User: The target is an ArsR family transcriptional regulator.

Target sequence: MKIIKSVDIFKALADENRLRIISLLLTKELCVCEIEASLEMSQSNVSRHLTKLKTSGIVDSRKDSQWVYYKISENFRDNNMELINYLIATFRNESLLIDDIARLQKLDSREFICK

Starting antibody Fv, each chain numbered sequentially: VH: QVQLVQSGAEVKKPGASVKVSCKASGYNFNYLNTSWVRQAPGQGLEWMGVIYYVGVANYAQKLQGRVTMTTDTSTSTAYMELRSLRSDDTAVYYCARSDTRSLDVWGQGTTVTVSS VL: DIQMTQSPSSLSASVGDRVTITCRASEDVGHYLSWYQQKPGKAPKLLIYARYKQQTGVPSRFSGSGSGTDFTLTISSLQPEDFATYYCQQDRYPYTFGQGTKLEIK

This is the structural model for those sequences.
Amino acid sequence: MKIIKSVDIFKALADENRLRIISLLLTKELCVCEIEASLEMSQSNVSRHLTKLKTSGIVDSRKDSQWVYYKISENFRDNNMELINYLIATFRNESLLIDDIARLQKLDSREFICK
Amino acid sequence: QVQLVQSGAEVKKPGASVKVSCKASGYNFNYLNTSWVRQAPGQGLEWMGVIYYVGVANYAQKLQGRVTMTTDTSTSTAYMELRSLRSDDTAVYYCARSDTRSLDVWGQGTTVTVSS
Amino acid sequence: DIQMTQSPSSLSASVGDRVTITCRASEDVGHYLSWYQQKPGKAPKLLIYARYKQQTGVPSRFSGSGSGTDFTLTISSLQPEDFATYYCQQDRYPYTFGQGTKLEIK
Repeated sequence: MKIIKSVDIFKALADENRLRIISLLLTKELCVCEIEASLEMSQSNVSRHLTKLKTSGIVDSRKDSQWVYYKISENFRDNNMELINYLIATFRNESLLIDDIARLQKLDSREFICK
Repeated sequence: QVQLVQSGAEVKKPGASVKVSCKASGYNFNYLNTSWVRQAPGQGLEWMGVIYYVGVANYAQKLQGRVTMTTDTSTSTAYMELRSLRSDDTAVYYCARSDTRSLDVWGQGTTVTVSS
Repeated sequence: DIQMTQSPSSLSASVGDRVTITCRASEDVGHYLSWYQQKPGKAPKLLIYARYKQQTGVPSRFSGSGSGTDFTLTISSLQPEDFATYYCQQDRYPYTFGQGTKLEIK
């Protein structure tokens, strides 16, 4: 049972775009449109990846009015601390992921509003 | 126990620099972001910037060019350096952990006095 | 920068009173607003995050509401330990605090 759960986690992590999403969500909780803008990806593509991450238990979602927000699952974080440490150490050296974070930081509230 | 312990009070002259440390314990420092907030005597809170776990920092516009935020993951310590100090930089400087978009754990504060 | 304006800047109230503090953003800050309590000589303490969620250990008399540009912190029945300064904070780019609301004993 535990080995099957670990396989699901590793399968979910084995995708460049899902790692990009995880990198953003390790900074803060985000709505889908913030993830789209930061990664320069379509809504349908982002939503499909978020569904896979949620199904694997890596992220949780909540609905607030008409918007859906995603964050790293607290259960995943607390039970996989060493894996998260490895990912963070790896992410620090990846220019693609550093650029994604920089785009997230530069979203201007006047030019960017989640719909 | 989750806590942030900051370095001690500093007295500086105008034009000098100060580097305040913030040592984390009781949580995974490598996973969470660290913000710095200052408070001048009798004044409100002023956000100075954040350093994200990937080493990217975002500084308040008014401090751009004078502030550098770094981390040392091997010691679970965040640093804030403020250069070219002026008398209006006199304040208590706080570090704070960001779990989501809020500052849920705060250091005890470091008083920095800038006087001739 | 997004400016956060709190109202009132200060108020006097009695134990048992219902107190309302408002926070207005100069632009839409989305759904993320936090409220902090600070007592003299101490670091701020998080009360409310995500505009309405109570931080662990915060008494139920503290509640938050609002969205967009207008947000409210309510203390339903003021206690002696609630006399402090309260700050709102938005976390859109760049992050900013309101100027604070000092709550004093009448």

Every structure here, and every verdict on binding, is computed rather than measured.

Does heavy N30→T/T100→D cost any predicted binding? N30 rests on target I88, and T100 grazes target K28.

Advisor: No, a large gain is predicted, and both swaps are kept. T30 only brushes target N85, while D100 forms a salt bridge with target K71. That charge pair plausibly helps, though neither swap is tested alone.

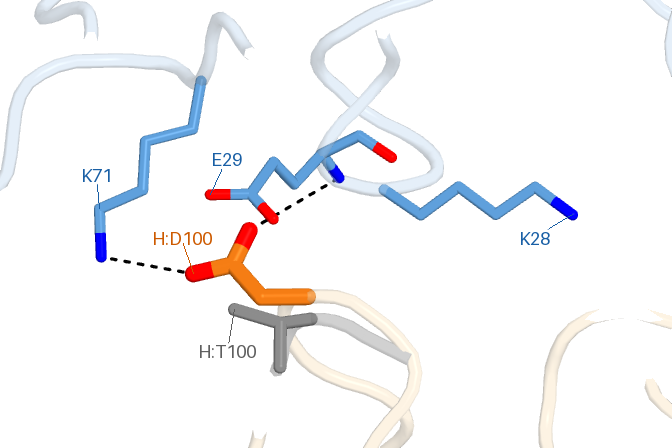
Heavy T100→D near target K28, E29 and K71, with the old side chain gray, the new orange and target residues blue. Only one of the repeated predictions is pictured each time, with dashes for its possible hydrogen bonds; only those that persist from model to model count as bonds in the text.

User: Is heavy Y52→Q/Y53→F with light Y93→W expected to be a better binder? Y52 touches target T27, and Y93 target D108 and S109. Y53 hydrogen-bonds to target S23 amid target L26, T27, I88, F91 and I101.

Advisor: No, it is predicted to be far poorer, with no reliable pose. Phenylalanine lacks the hydroxyl that could bond to target S23, which is one possible cause.

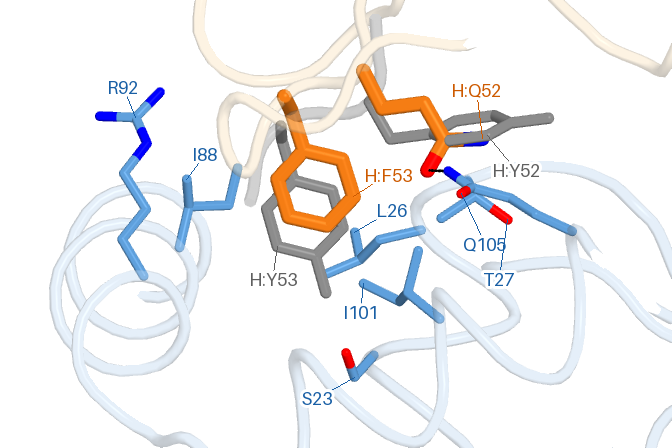
Heavy Y52→Q/Y53→F near target S23, T27, I88 and I101.

User: Is heavy N28→D/R101→G predicted to bind more or less avidly? N28 grazes target M81. R101 lies against target K28, bonds to target E29's backbone and pairs with target E34.

Advisor: Far less avidly in the prediction, and its placement is uncertain. Glycine cannot replace arginine's salt bridge, which I suspect matters.

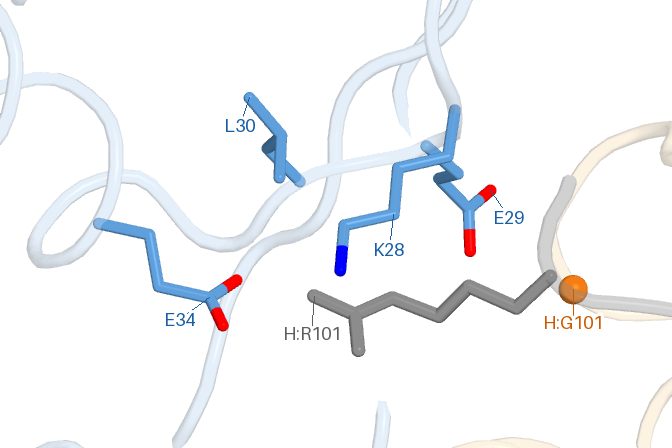
Heavy R101→G near target K28, E29 and E34.

User: Does heavy Y31→R/R101→T with light Y93→H hold on as well in the model? Y31 skims target I88, R101 pairs with target E34, and Y93 meets target D108 and S109.

Advisor: No, the modelled hold is much weaker, without a trustworthy pose. Losing R101 is again a suspect, but the other swaps may contribute.

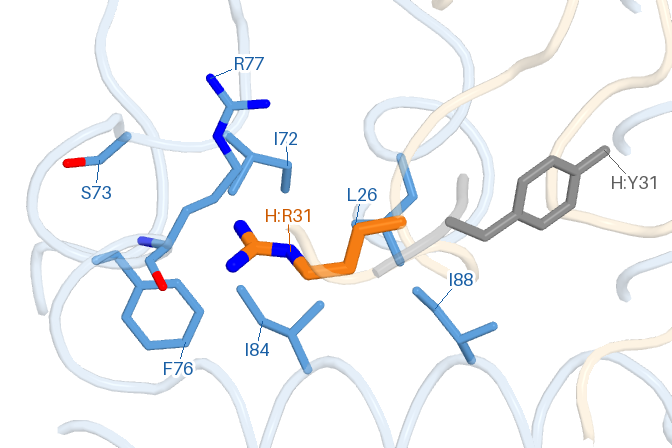
Heavy Y31→R near target L26, R77 and I88, with the variant laid onto the earlier pose.

User: Rate heavy N28→Y/Y53→W with light R51→K for predicted affinity. N28 grazes target M81, Y53 bonds to target S23, and R51 pairs with target D64.

Advisor: Strongly negative, by prediction. Y28 gains a hydrogen bond to target R77, but K51 hardly reaches target D64. W53 keeps most of the packing without bonding to target S23, so lost polar contacts may outweigh the gain.

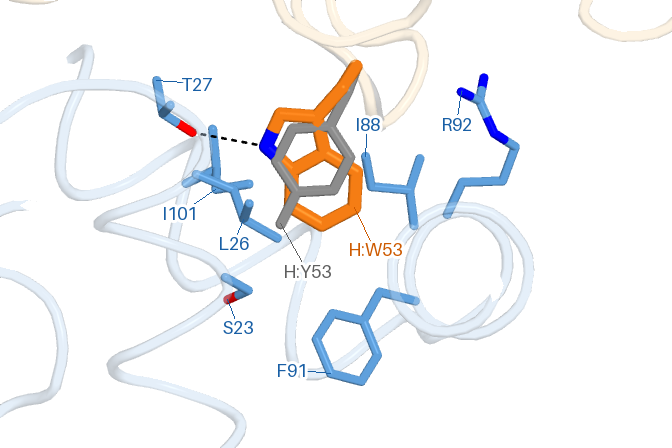
Heavy Y53→W among target S23, L26, I88 and F91.

User: Does light Y32→V/K53→G/Y95→P reduce computed binding? Y32 leans on target Y69, K53 sits near the like-charged target R62, and Y95 skims target K28 and D108.

Advisor: Yes, the predicted drop is large, and no dependable pose emerges. Valine may be too short for target Y69, or proline may distort light CDR3.

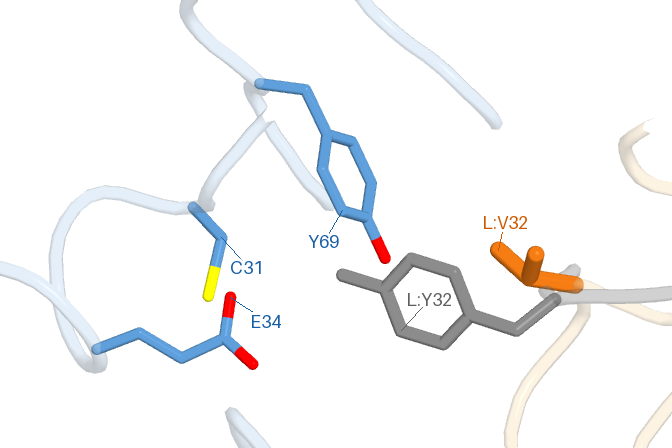
Light Y32→V near target C31, E34 and Y69.

User: Is there a cost to heavy F29→I/L32→M/N58→T? These touch target M81 (faintly), I88 and Q105, respectively.

Advisor: Yes, predicted binding falls. T58 still meets target Q105, but I29 makes no lasting contact and M32 leaves target I88. Heavy N33 also loses a bond to target L26's backbone, suggesting that heavy CDR1 sits less snugly.

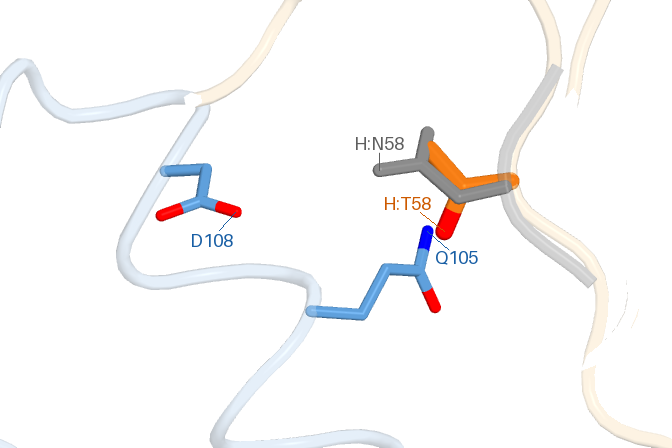
Heavy N58→T near target Q105 and D108.

User: Does heavy D99→E/D100→S with light P94→G beat the best design so far? D99 pairs with target R77 and D100 with target K71, while P94 grazes target D108.

Advisor: No, it is computed to be poorer. E99 keeps its salt bridge and G94 its faint contact, but S100 loses target K71. That supports a role for the acid at heavy 100.

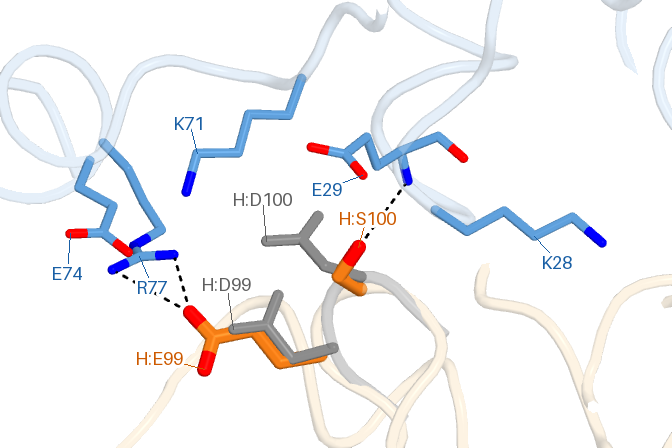
Heavy D99→E/D100→S near target K71, E74 and R77.

User: How avidly is heavy N28→G/Y52→W with light G30→R expected to bind? N28 grazes target M81, Y52 touches target T27, and G30 has no stable partner.

Advisor: More avidly, by prediction, so all three carry forward. G28 brushes target M81 and N85. W52 spans target T27, K28 and I101 and bonds to target Q105, while R30 lies on target W67 and bonds to target Y69. The two larger side chains probably cover previously unused surface.

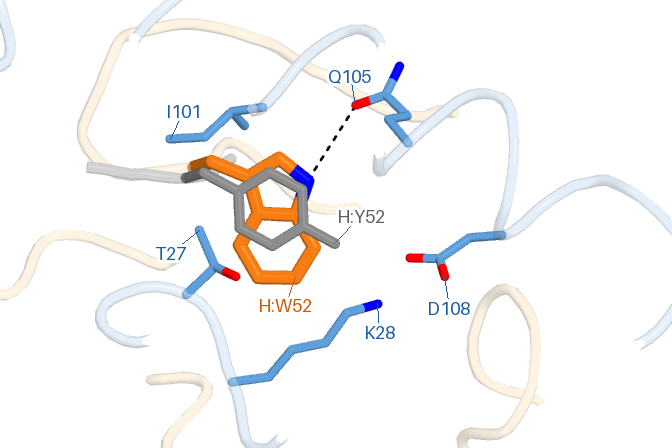
Heavy Y52→W near target T27, K28, I101 and Q105.

User: Is heavy F29→Y/D99→R with light H31→S predicted to hold on as well? F29 now lacks a steady contact, D99 pairs with target R77, and H31 bonds to target E29, R62 and D64.

Advisor: Yes, and better in the model, making this the best design so far. Y29 reaches target I84, and S31 keeps the bonds to target R62 and D64. R99 trades a salt bridge for packing against the like-charged target R77. Y29's new contact may compensate, but the contacts don't fully explain the gain.

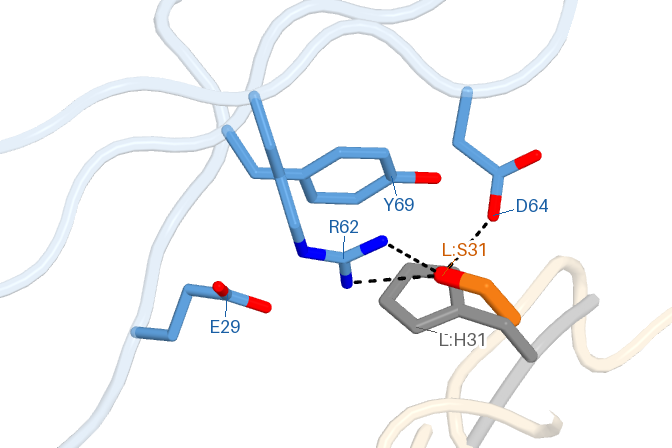
Light H31→S near target E29, R62, D64 and Y69.

User: How does heavy Y31→L with light Y32→N rate? Y31 now covers target I88, A89 and R92, while Y32 bonds to target E34 and leans on target Y69.

Advisor: Negative for predicted affinity. L31 loses steady contact, and N32 only skims target R62 and Y69. Both sites seem to suit tyrosine's broad ring.

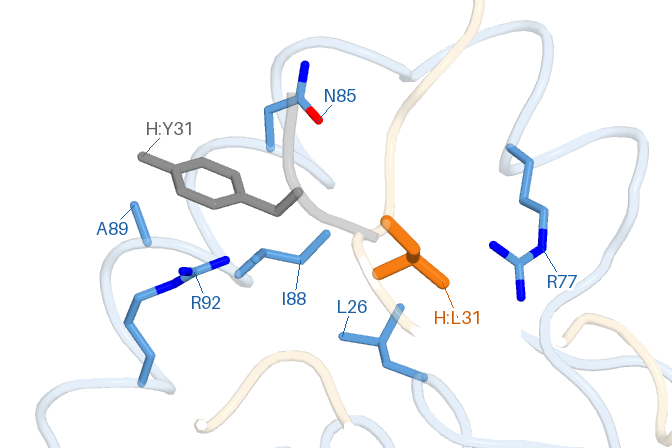
Heavy Y31→L near target I88, A89 and R92.

User: Does heavy R101→S with light Y93→I reduce modelled binding? R101 pairs with target E34. Y93 now lies along target D108, R110, E111 and F112, bonding to the last one's backbone.

Advisor: Yes, predicted binding declines. S101 merely brushes target K28 and E29, and I93 makes just a backbone bond to target D108. Both probably lack the necessary reach.

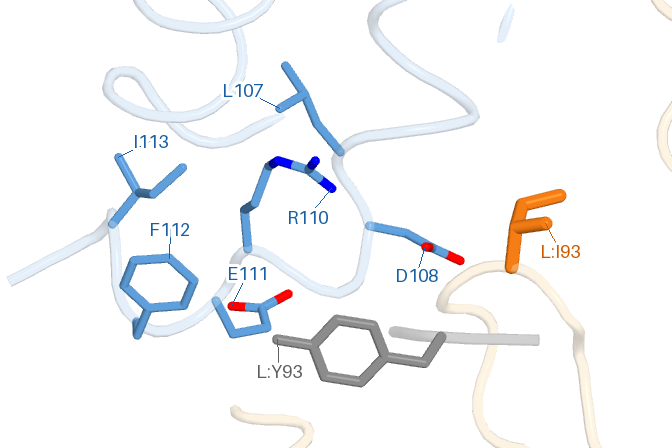
Light Y93→I near target D108, R110, E111 and F112.

User: Does light Y49→S/Y95→Q cost anything? Y49 grazes target E74, and Y95 target K28 and D108.

Advisor: No, modelled binding stays about level, and the swaps are not kept. Neither new residue makes steady contact, so these tyrosines likely contribute little.

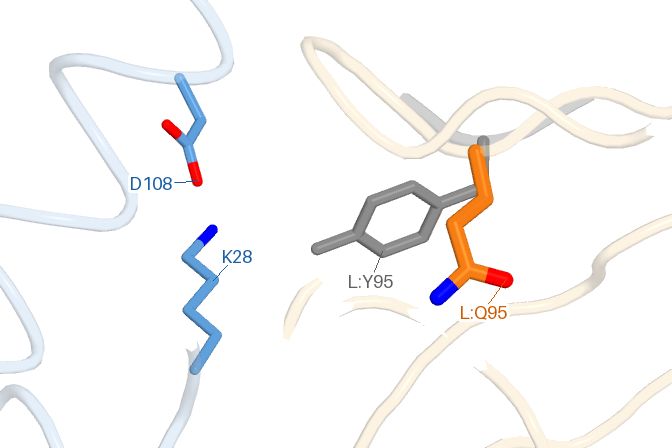
Light Y95→Q near target K28 and D108.

User: Is heavy Y53→M/A57→Y with light S31→I an improvement? Y53 bonds to target S23, A57's backbone to target Q105, and S31 to target R62 and D64.

Advisor: No, it is predicted to be much poorer. Y57 keeps the backbone bond, but M53 loses target S23 and much of its packing. I31 touches target D64 and Y69 without hydrogen bonds. Losing either hydroxyl could hurt.

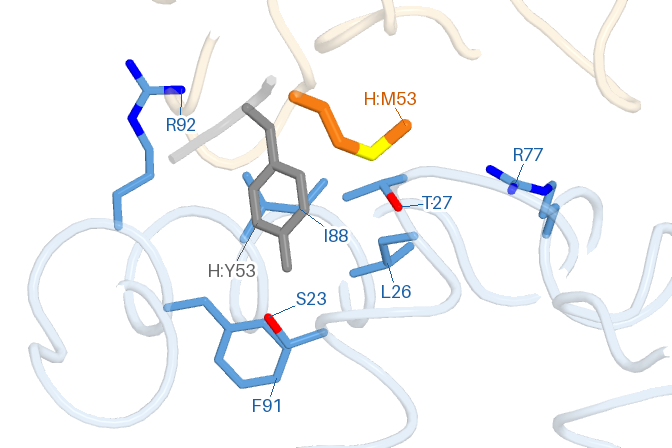
Heavy Y53→M near target S23, L26, I88 and F91.

User: Is heavy R99→Y/R101→S with light Y93→I computed to be more or less avid? The old residues meet target R77, E34 and the stretch from D108 to F112, respectively.

Advisor: Less avid than the best design so far, as modelled. Y99 rests on target R77 without the like charge, but that apparently cannot offset S101 losing target E34 and I93 touching only target D108.

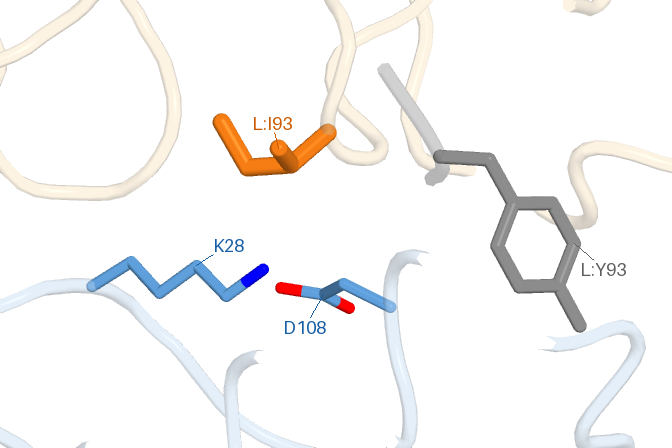
Light Y93→I near target K28 and D108, with the old binder laid onto the new pose.

User: Is heavy Y27→F/Y31→R/Y53→W expected to hold on as well? Y27 touches target M81, Y31 covers target I88, A89 and R92, and Y53 bonds to target S23.

Advisor: No, the predicted hold is far weaker. F27 loses steady contact, and R31 keeps only target I88. W53 packs extensively but again makes no bond to target S23, hinting that bulk cannot replace the hydroxyl.

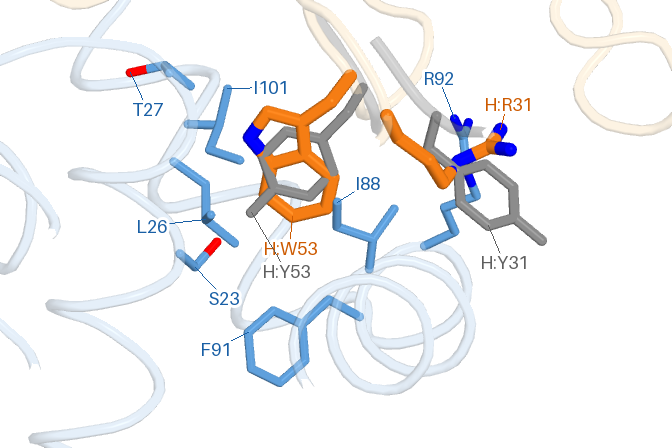
Heavy Y31→R/Y53→W near target S23, I88, F91 and R92.

User: Which design comes out best, and what does this target want?

Advisor: The round 10 design, with heavy N28→G/F29→Y/N30→T/Y52→W/D99→R/T100→D and light G30→R/H31→S, is predicted to bind far better than the start: VH: QVQLVQSGAEVKKPGASVKVSCKASGYGYTYLNTSWVRQAPGQGLEWMGVIWYVGVANYAQKLQGRVTMTTDTSTSTAYMELRSLRSDDTAVYYCARSRDRSLDVWGQGTTVTVSS VL: DIQMTQSPSSLSASVGDRVTITCRASEDVRSYLSWYQQKPGKAPKLLIYARYKQQTGVPSRFSGSGSGTDFTLTISSLQPEDFATYYCQQDRYPYTFGQGTKLEIK

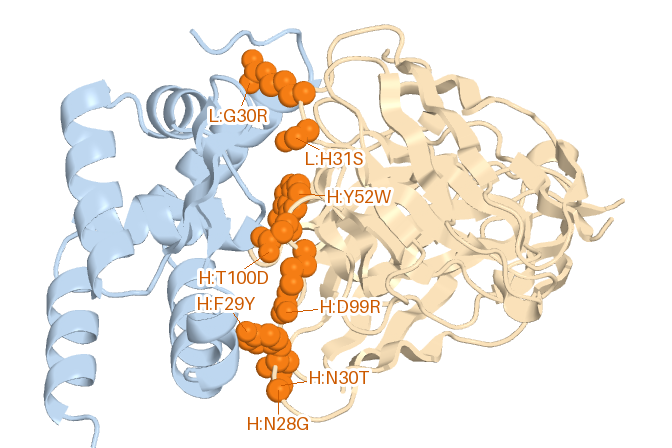
The final complex, target pale blue and binder pale orange, with changed side chains as orange spheres.

The swaps all come in groups, so individual roles are inferred. The predictions favor tyrosine at heavy 53, bonding to target S23 within a largely hydrophobic pocket, with aromatics at heavy 29, 31 and 52 on the nearby helices. They also favor tyrosine at light 32 for target Y69 and at light 93 for the target's tail.

Among charged and polar residues, they favor heavy D100 for target K71, heavy R101 for target E34, light R51 and S31 near target D64, and light R30 on target W67. Heavy 99 need not be acidic, and light 49 and 95 appear tolerant.

Avoid shortening heavy R101 or replacing heavy Y31, heavy Y53, light Y32 or light Y93: every variant that does so is predicted to bind worse.